Engineer: The target is bacterial peptide deformylase.

Target sequence: MRCLAPSSGFGYYRSQSSYMTIRSIFTLESSILRQKSANVKDSEIGAKELNELIFDMQETMEKADGIGLAAPQVGVSKRVIIAELSGCIQAFINPRIISRSMRKIKVDEGCLSVPNVFGFVKRSKSIKLSALDQNWNKIKKTFSGLDAVIIQHEIDHLDGILFIDKVEKFTRHQRL

Starting minibinder sequence: SRAQARSGLRTFKNLSRIIEARGTPASNRIFDRLMREFELFLAAGGGRDEAALQRFRRAIPRANREFFALP

Predicted complex (target, then binder):
């Protein structure tokens, strides 16, 4: 499946050669990571600013070698996440988990906002997600396995929850 | 493509860590297989050979499915 790309429907293409926008990634001491992010309003959908935010988050995540990022991690308290799902970077606006499997999986998680810390966290094995995608279309889709883990992790950021709040056992460092 | 190689490497890096941390005989077999595929990819030039790149990119979702199917 094709990903977030400038070829068809993500919005306006930005020149690679003349501009590269990398945003600062806020770390766990930053109060914005503990705030509940605001919904993106209907009036903001499709706006230049929202497109720029999504583009910058993608560039920032890729530069930091991450597979997920939430807007509060780049200093924007809005309900926007991006995730690399099955080899494709996708964006979700106002994401909501509308159902979760009873079965859970334990995964060793890390976070760009909590460097050098890893730990086992239990997540639902499967979720159904309601959101707008990067083309402003409403979606309701089921995700499972790693994809479900990433989405749950990033949505927690929108609620001011860090994975370290849910760690059962730290795996690489005990105190950071 | 170059973008496909970078995307594959990001997923590989994160998935391999997750599988390795589980540390069971079953997950270790998956990890070893995935690492062998990565070694073959590097030996073929780390993305210069398109066939080797696509083989490596197929190994990642295979490891993902196998790992998340473990009890």
């Amino acid at each position: 499946m094709r990903c977030l790309a400038p070829s068809s429907g993500f919005g306006y293409y930005r020149s690679q050669s003349s501009y590269m926008t990398i945003r600062s990634i806020f770390t766990l001491e930053s109060s914005i990571l503990r705030q509940k992010s605001a919904n993106v309003k209907d009036s903001e959908i499709g706006a230049k600013e929202l497109n720029e935010l999504i583009f910058d988050m993608q560039e920032t995540m890729e530069k930091a070698d991450g597979i997920g990022l939430a807007a509060p991690q780049v200093g924007v308290s809005k309900r926007v996440i991006i995730a690399e799902l099955s080899g494709c970077i996708q964006a979700f606006i106002n994401p909501r988990i509308i159902s979760r499997s009873m079965r859970k999986i334990k995964v060793d998680e890390g976070c760009l906002s909590v460097p050098n810390v890893f730990g086992f966290v239990k997540r639902s094995k499967s979720i159904k997600l309601s959101a707008l995608d990067q083309n402003w279309n409403k979606i309701k889709k089921t995700f499972s396995g790693l994809d479900a883990v990433i989405i749950q992790h990033e949505i927690d950021h929108l609620d001011g929850i860090l994975f370290i709040d849910k760690v059962e056992k730290f795996t690489r460092h005990q105190r950071l | 493509s170059r973008a496909q190689a970078r995307s594959g490497l990001r997923t590989f890096k994160n998935l391999s860590r997750i599988i390795e941390a589980r540390g069971t005989p079953a997950s270790n077999r998956i990890f070893d297989r995935l690492m062998r595929e990565f070694e073959l990819f590097l030996a073929a030039g780390g993305g210069r050979d398109e066939a080797a790149l696509q083989r490596f990119r197929r190994a990642i979702p295979r490891a993902n499915r196998e790992f998340f199917a473990l009890p």

Analyst: Every structure here, and every gain, loss or lack of change, is computed rather than measured.

Engineer: The first round is Thr11Ile/Asn14His/Asn64Asp. In the binder's first helix, Thr11 grazes the target's Ile67 and Glu84, and Asn14 rests against Ile67. In its third, Asn64 brushes the target's Leu146. Do these swaps leave affinity intact?

Analyst: No, predicted affinity actually rises sharply, and this becomes the reference on which further swaps are made. Ile11 settles against Glu84. His14 keeps the Ile67 contact and hydrogen-bonds to the backbone of the target's Asp65, while Asp64 presses against Leu146 and bonds to its backbone. The binder's Leu15, Phe67 and Phe68 gain hydrophobic contacts, though its Arg22 loses a hydrogen bond. Closer packing and new backbone bonds probably help, but this round cannot apportion the credit.

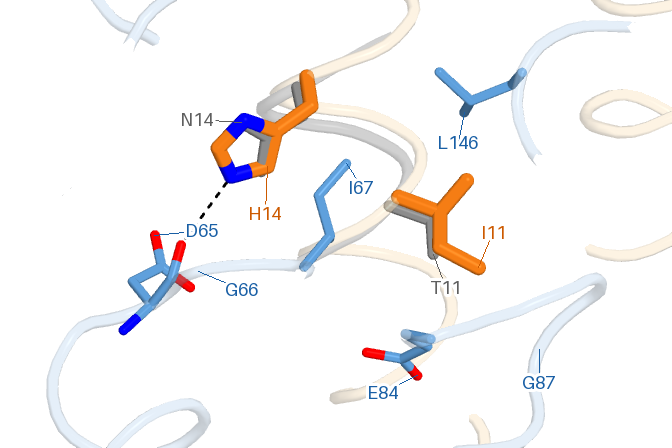
Thr11Ile/Asn14His, with old side chains gray, new ones orange, and target residues including Asp65, Ile67 and Glu84 blue. Dashes in these pictures mark polar contacts in a single prediction; a bond that most other predictions lack is treated as absent in the text.

Engineer: Next is Ser7Thr/Ile11Gln/Arg17Asp, all in the first helix. Ser7 hydrogen-bonds to the target's Glu84 and Gly87, Ile11 leans on Glu84, and Arg17 makes a salt bridge and a backbone bond with the target's Asp108. Is this variant a weaker or stronger partner?

Analyst: Much weaker, the predictions suggest, with no reliable bound arrangement. Aspartate at 17 would face the like-charged Asp108, so repulsion is plausible, although the other swaps may contribute.

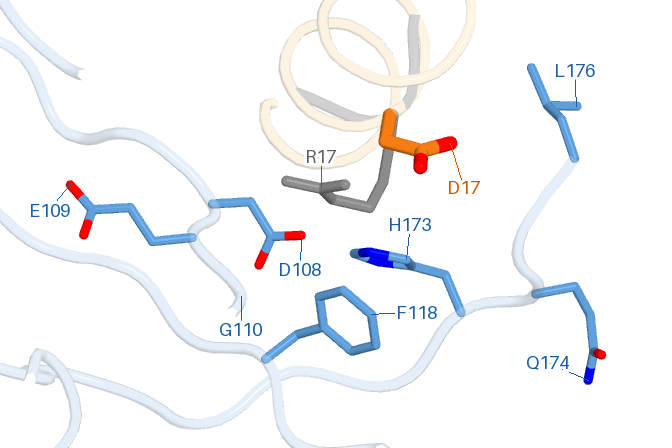
Arg17Asp overlaid on the reference pose, near the target's Asp108, Phe118 and His173.

Engineer: Consider Ile11Asn/His14Trp/Ile18Asn. The old side chains meet the target at Glu84, at Asp65 and Ile67, and at Val107, respectively. How is the thermodynamic favourability of binding affected?

Analyst: It is computed to fall steeply, and the binder cannot be placed with confidence. The asparagines remove hydrophobic surface, and tryptophan may be too bulky for histidine's spot. Any of these could be responsible.

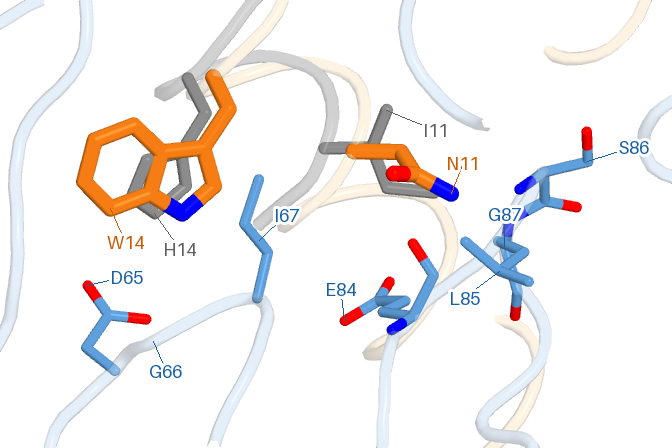
Ile11Asn/His14Trp beside the target's Asp65, Ile67 and Glu84.

Engineer: Gly8, in the binder's first helix, has no lasting contact with the target. Is Gly8Ala harmful or helpful to the complex?

Analyst: Helpful, by prediction, so it joins the reference. Ala8 makes no lasting contact either. Alanine favours a helix more than flexible glycine does, so it may steady the helix carrying much of the interface.

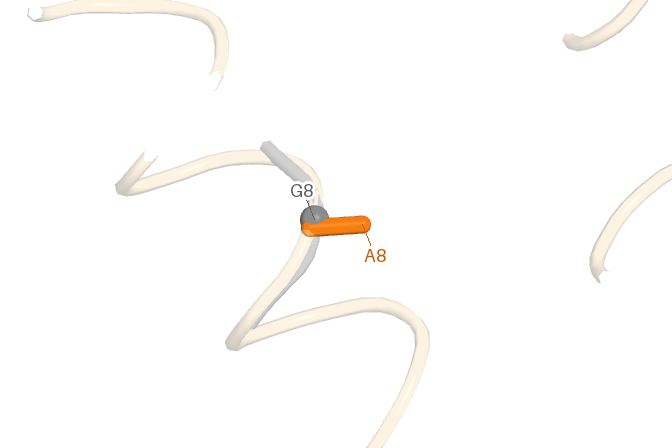
Gly8Ala, with no target residue near enough to draw.

Engineer: Arg48 lies in a binder loop and does not engage the target. Does Arg48Lys weaken or strengthen binding?

Analyst: It strengthens predicted binding and is carried forward. Lysine keeps the positive charge and likewise stays off the target, so the contacts don't explain the gain.

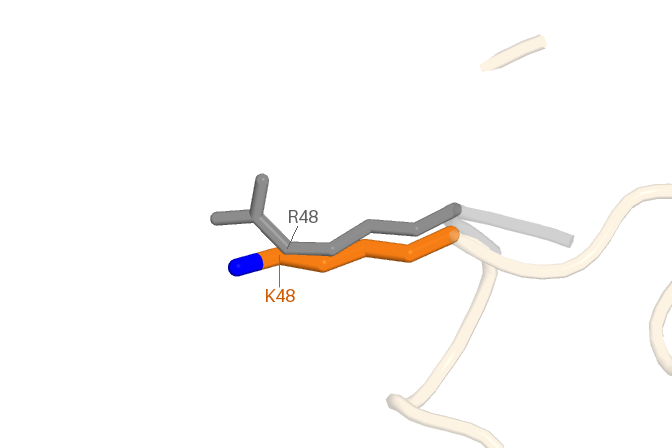
Arg48Lys, with no target residue within drawing distance.

Engineer: Leu15, in the first helix, sits against the target's Leu146. Does affinity survive Leu15Val intact?

Analyst: No, modelled affinity drops a long way. The shorter valine hardly reaches Leu146. The binder also loses Asp64's backbone bond, Phe67's packing and Leo70's hydrogen bond, despite new bonds from its Arg10 and Arg22. Leucine's reach probably helps seat the first and third helices together on the target.

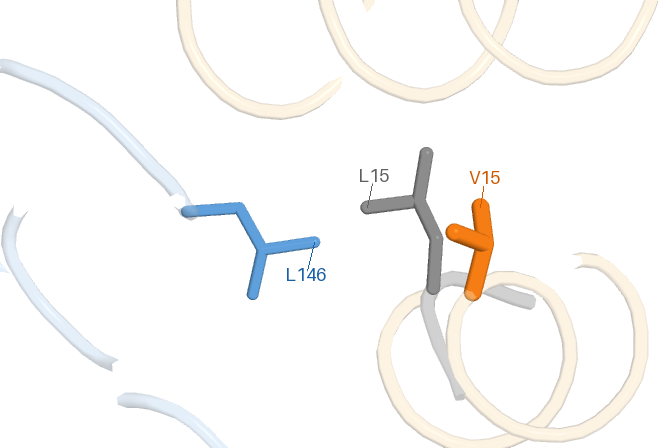
Leu15Val next to the target's Leu146.

Engineer: Asn28, in the binder's second helix, touches nothing on the target consistently. Does Asn28Asp make a weaker or stronger partner?

Analyst: A far weaker one, it appears from the prediction. Asp28 has no consistent contact either, leaving the result unexplained. The added negative charge might disturb the binder's own fold.

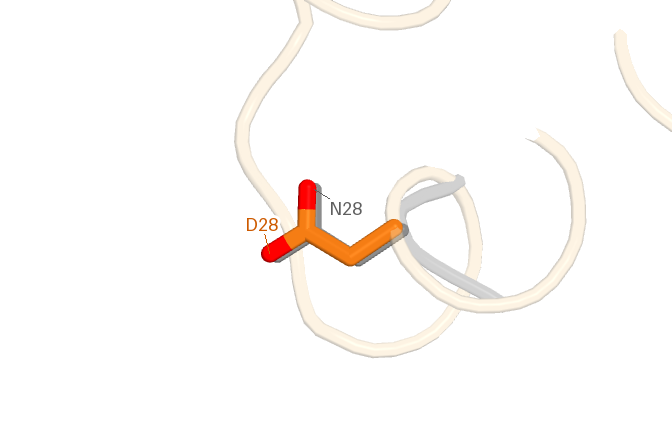
Asn28Asp, with no target residue close enough to show.

Engineer: The binder's Arg10 lies against the target's Glu62 and Asp65 and forms salt bridges with Glu62 and Glu84. What does Arg10Ile do to the favourability of binding?

Analyst: It goes down in the prediction. Isoleucine only skims the target's Asp65, Gly66 and Ile67, and the salt bridges vanish. This acidic patch seems to suit a long, positive side chain.

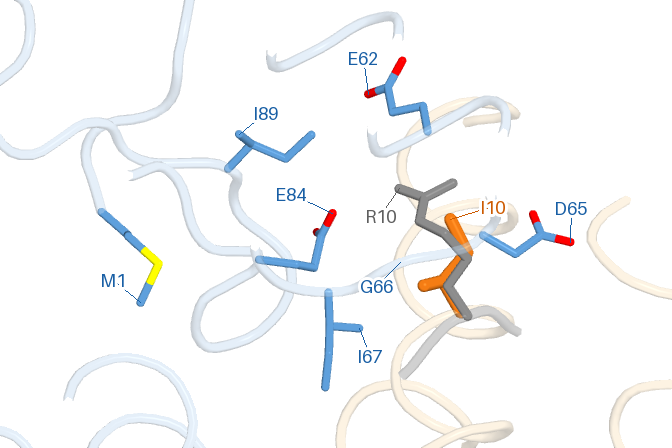
Arg10Ile among the target's Glu62, Asp65, Ile67 and Glu84.

Engineer: Now Ala21Met/Arg22Ala/Asp64Pro. Ala21 nestles against the target's Asp108 and Phe120, Arg22 brushes its Ile105 and Phe120, and Asp64 bonds to its Leu146. Harmful or helpful?

Analyst: Very harmful, as modelled, and no trustworthy complex emerges. Methionine may crowd alanine's space, while proline cannot reproduce aspartate's side-chain bond and may distort the third helix. This round doesn't separate the effects.

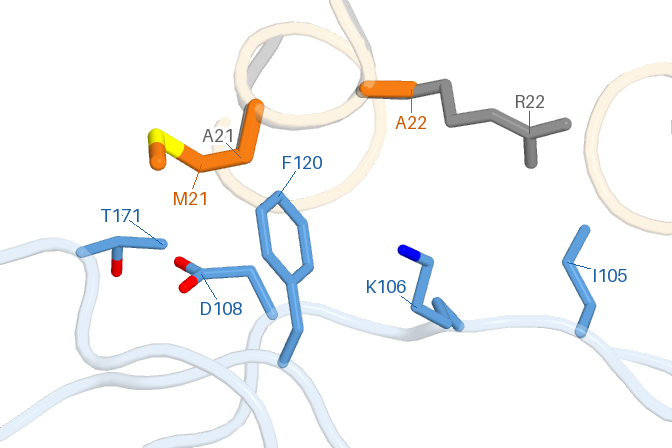
Ala21Met/Arg22Ala overlaid on the reference pose, near the target's Ile105, Asp108 and Phe120.

Engineer: Phe67, in the third helix, rests on the target's Ile105. Does Phe67Tyr weaken or strengthen binding?

Analyst: It weakens computed binding, even though tyrosine keeps that contact and adds a hydrogen bond to the backbone of the target's Lys106. Perhaps the bond doesn't repay the cost of stripping water from the hydroxyl.

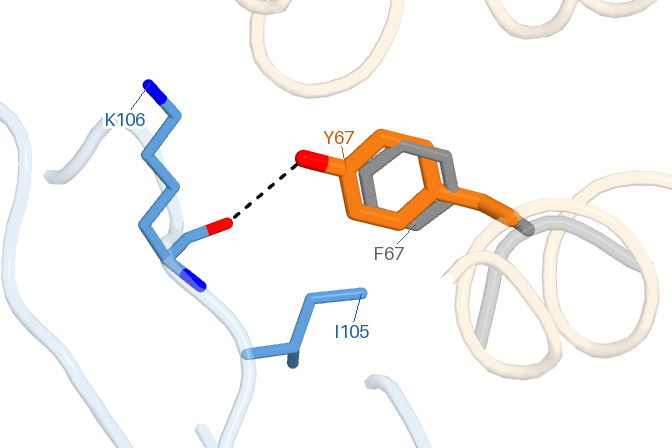
Phe67Tyr beside the target's Ile105 and Lys106.

Engineer: Take Gln4Leu/Ser16Gly/Asp64Asn. Gln4 and Ser16, in the first helix, lack stable target contacts, while Asp64 both touches and bonds to the target's Leu146. Is affinity preserved?

Analyst: No, expected affinity falls greatly. Leu4 stays clear, and Gly16 grazes the target's Leu176. Asn64 keeps the backbone bond but loses the packing, and the binder's Arg22 replaces its Phe67 against the target's Ile105. Losing the charge at 64 could matter, as could loosening a helix with glycine.

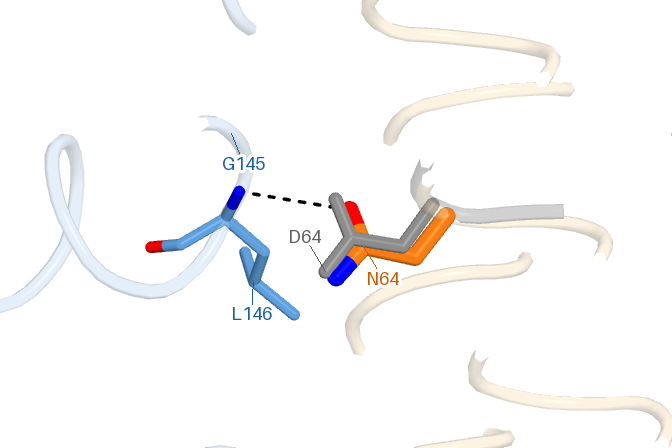
Asp64Asn near the target's Gly145 and Leu146.

Engineer: Asp64Gln changes only that residue bonded to the target's Leu146. Is the result a weaker or stronger partner?

Analyst: Much weaker, according to the prediction. Gln64 lies against Leu146 without the hydrogen bond, and the binder's Leu15, Phe67 and Leo70 lose their holds on the target's Leu146, Ile105 and Lys125. A short, negative side chain probably fits this backbone site at the start of a target helix better than a longer, neutral one.

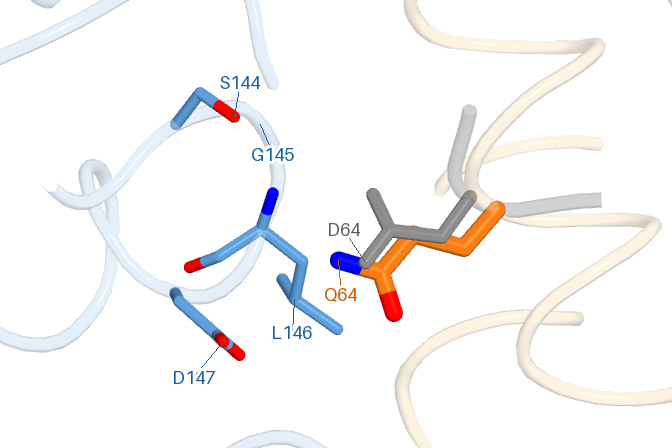
Asp64Gln alongside the target's Ser144, Gly145, Leu146 and Asp147.

Engineer: Phe67Leu replaces the binder's ring on the target's Ile105. How does the favourability of binding respond?

Analyst: It is predicted to drop heavily. Leucine scarcely meets Ile105. Taken with tyrosine's smaller loss, this suggests that the site prefers a broad aromatic ring without a polar tip.

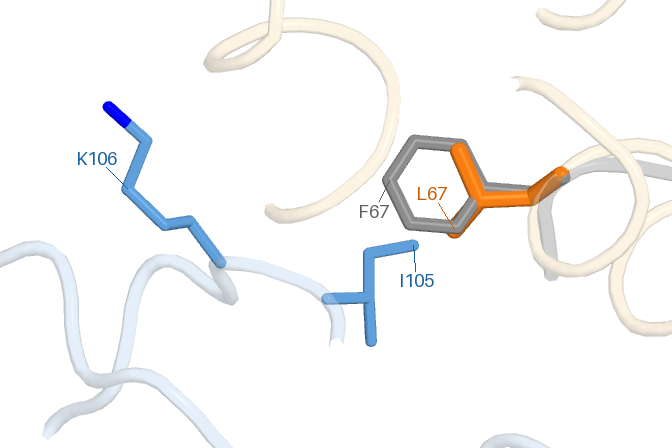
Phe67Leu with the target's Ile105 and Lys106.

Engineer: What about Asp64Pro alone, again replacing the side chain bonded to the target's Leu146? Does it harm or help the complex?

Analyst: It does severe predicted harm, leaving no dependable placement. The missing bond and strain in the helix are likely causes. Proline alone could thus account for the Ala21Met/Arg22Ala/Asp64Pro result, though that doesn't clear its companions.

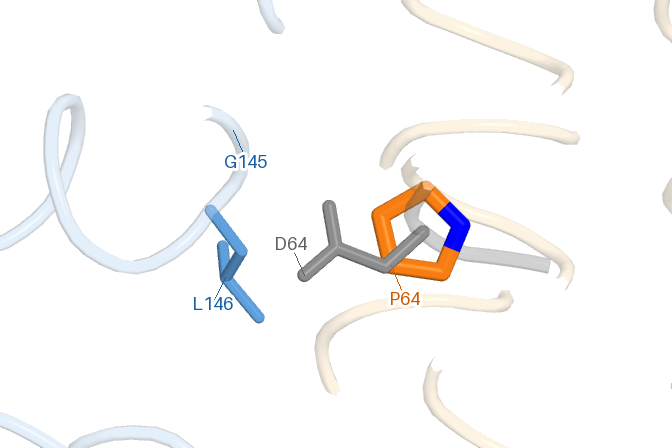
Asp64Pro overlaid on the reference pose, by the target's Gly145 and Leu146.

Engineer: Leu70, in the binder's tail, hydrogen-bonds through its backbone to the target's Lys125. Does Leu70Ile weaken or strengthen binding?

Analyst: Neither; predicted binding is about steady, and the reference keeps leucine. Ile70 makes the same bond, presumably because a backbone contact depends little on which of these similar side chains is attached.

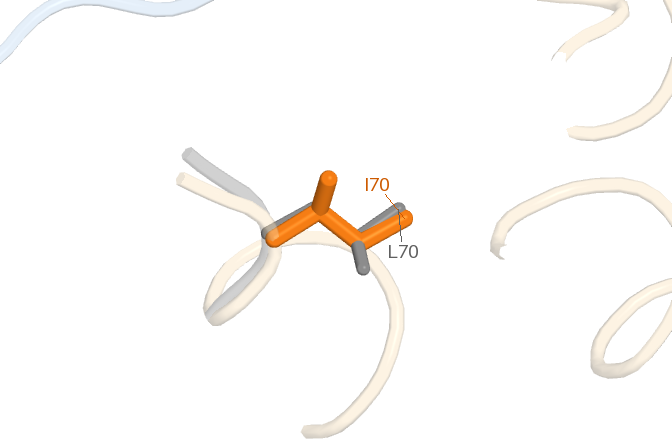
Leu70Ile, with no target residue near enough to appear.

Engineer: Next comes Ile18Leu/Arg22Ile/Ala69Tyr. Ile18 sits on the target's Val107, Arg22 skims its Ile105 and Phe120, and Ala69, in the third helix, grazes its Lys125. Is affinity left intact?

Analyst: No, computed affinity drops sharply. Yet Leu18 meets both Val107 and the target's Asp108, Ile22 settles on Phe120, and Tyr69 still grazes Lys125. These contacts don't account for the loss, and no single swap can be blamed.

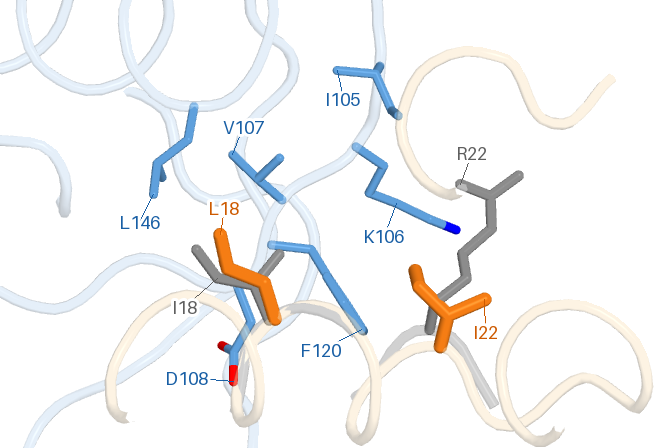
Ile18Leu/Arg22Ile facing the target's Ile105, Val107, Asp108 and Phe120.

Engineer: Ile11Thr restores the starting residue where isoleucine leans on the target's Glu84. A weaker or stronger partner?

Analyst: Far weaker, it appears in the modelling. Threonine only brushes the target's Ile67, Glu84 and Leu146. This isolates a benefit of Ile11, whose larger nonpolar side chain probably fills the space beside Glu84's carbon chain.

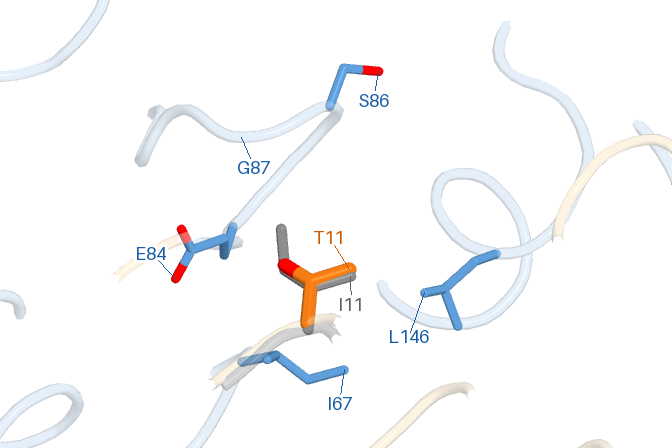
Ile11Thr amid the target's Ile67, Glu84 and Leu146.

Engineer: In Ile11Thr/His14Asn/Ala21Arg, the old residues meet the target at Glu84, at Asp65 and Ile67, and at Asp108 and Phe120, respectively. How is the favourability of binding affected?

Analyst: It goes far down in the prediction. Arg21 adds a salt bridge to Asp108 and a hydrogen bond to the target's His173. However, Thr11 makes only glancing contact, Asn14 lacks the Asp65 backbone bond, and the binder's Phe67 loses its packing. Ile11Thr is costly by itself, so arginine's own effect remains unclear.

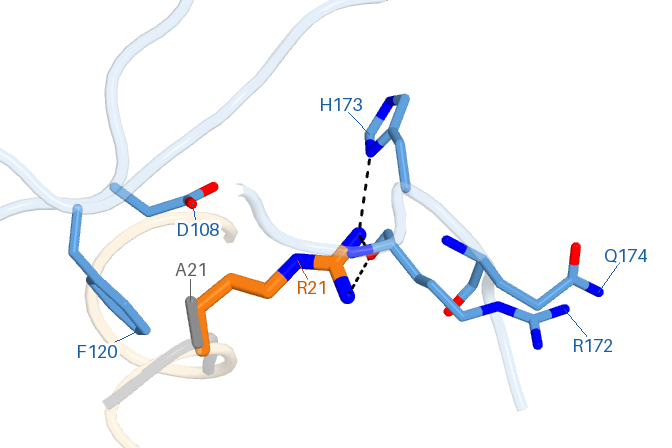
Ala21Arg near the target's Asp108, Phe120 and His173.

Engineer: Which design comes out best overall?

Analyst: The one carrying Gly8Ala/Thr11Ile/Asn14His/Arg48Lys/Asn64Asp. It is predicted to bind far better than the start, with a confidently modelled interface.

Its sequence: SRAQARSALRIFKHLSRIIEARGTPASNRIFDRLMREFELFLAAGGGKDEAALQRFRRAIPRADREFFALP

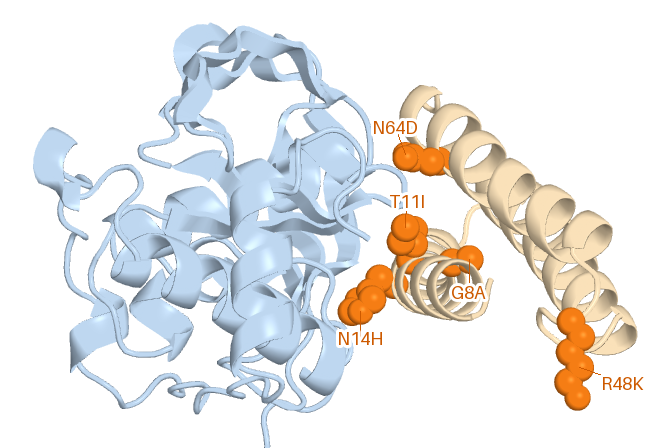
The whole final complex, with the target pale blue, the binder pale orange, and side chains that differ from the start as orange spheres.

Engineer: What does this target want from a binder?

Analyst: The predictions favour a first helix that offers positive side chains to the target's acids: Arg10 to Glu62 and Glu84, Lys13 to Asp65, and Arg17 to Asp108. Between them belong hydrophobic residues with enough reach, Ile11 for the target's Glu84 and Leu15 for its Leu146. The binder's Ser7 and His14 add hydrogen bonds, and its Ile18 and Ala21 add packing, though none of these is tested alone.

In the third helix, they favour a short, negative Asp64 at the target's Leu146 backbone and an aromatic Phe67 on its Ile105, with the binder's Phe68 covering the adjoining hydrophobic patch. Away from the interface, they prefer Ala8, Asn28 and Lys48.

They disfavour shrinking the side chains at 11, 15 or 67, removing the charge at 10, and replacing Asp64. Extra contacts are no guarantee of better predicted binding, as the added hydrogen bond of the binder's Tyr67 shows.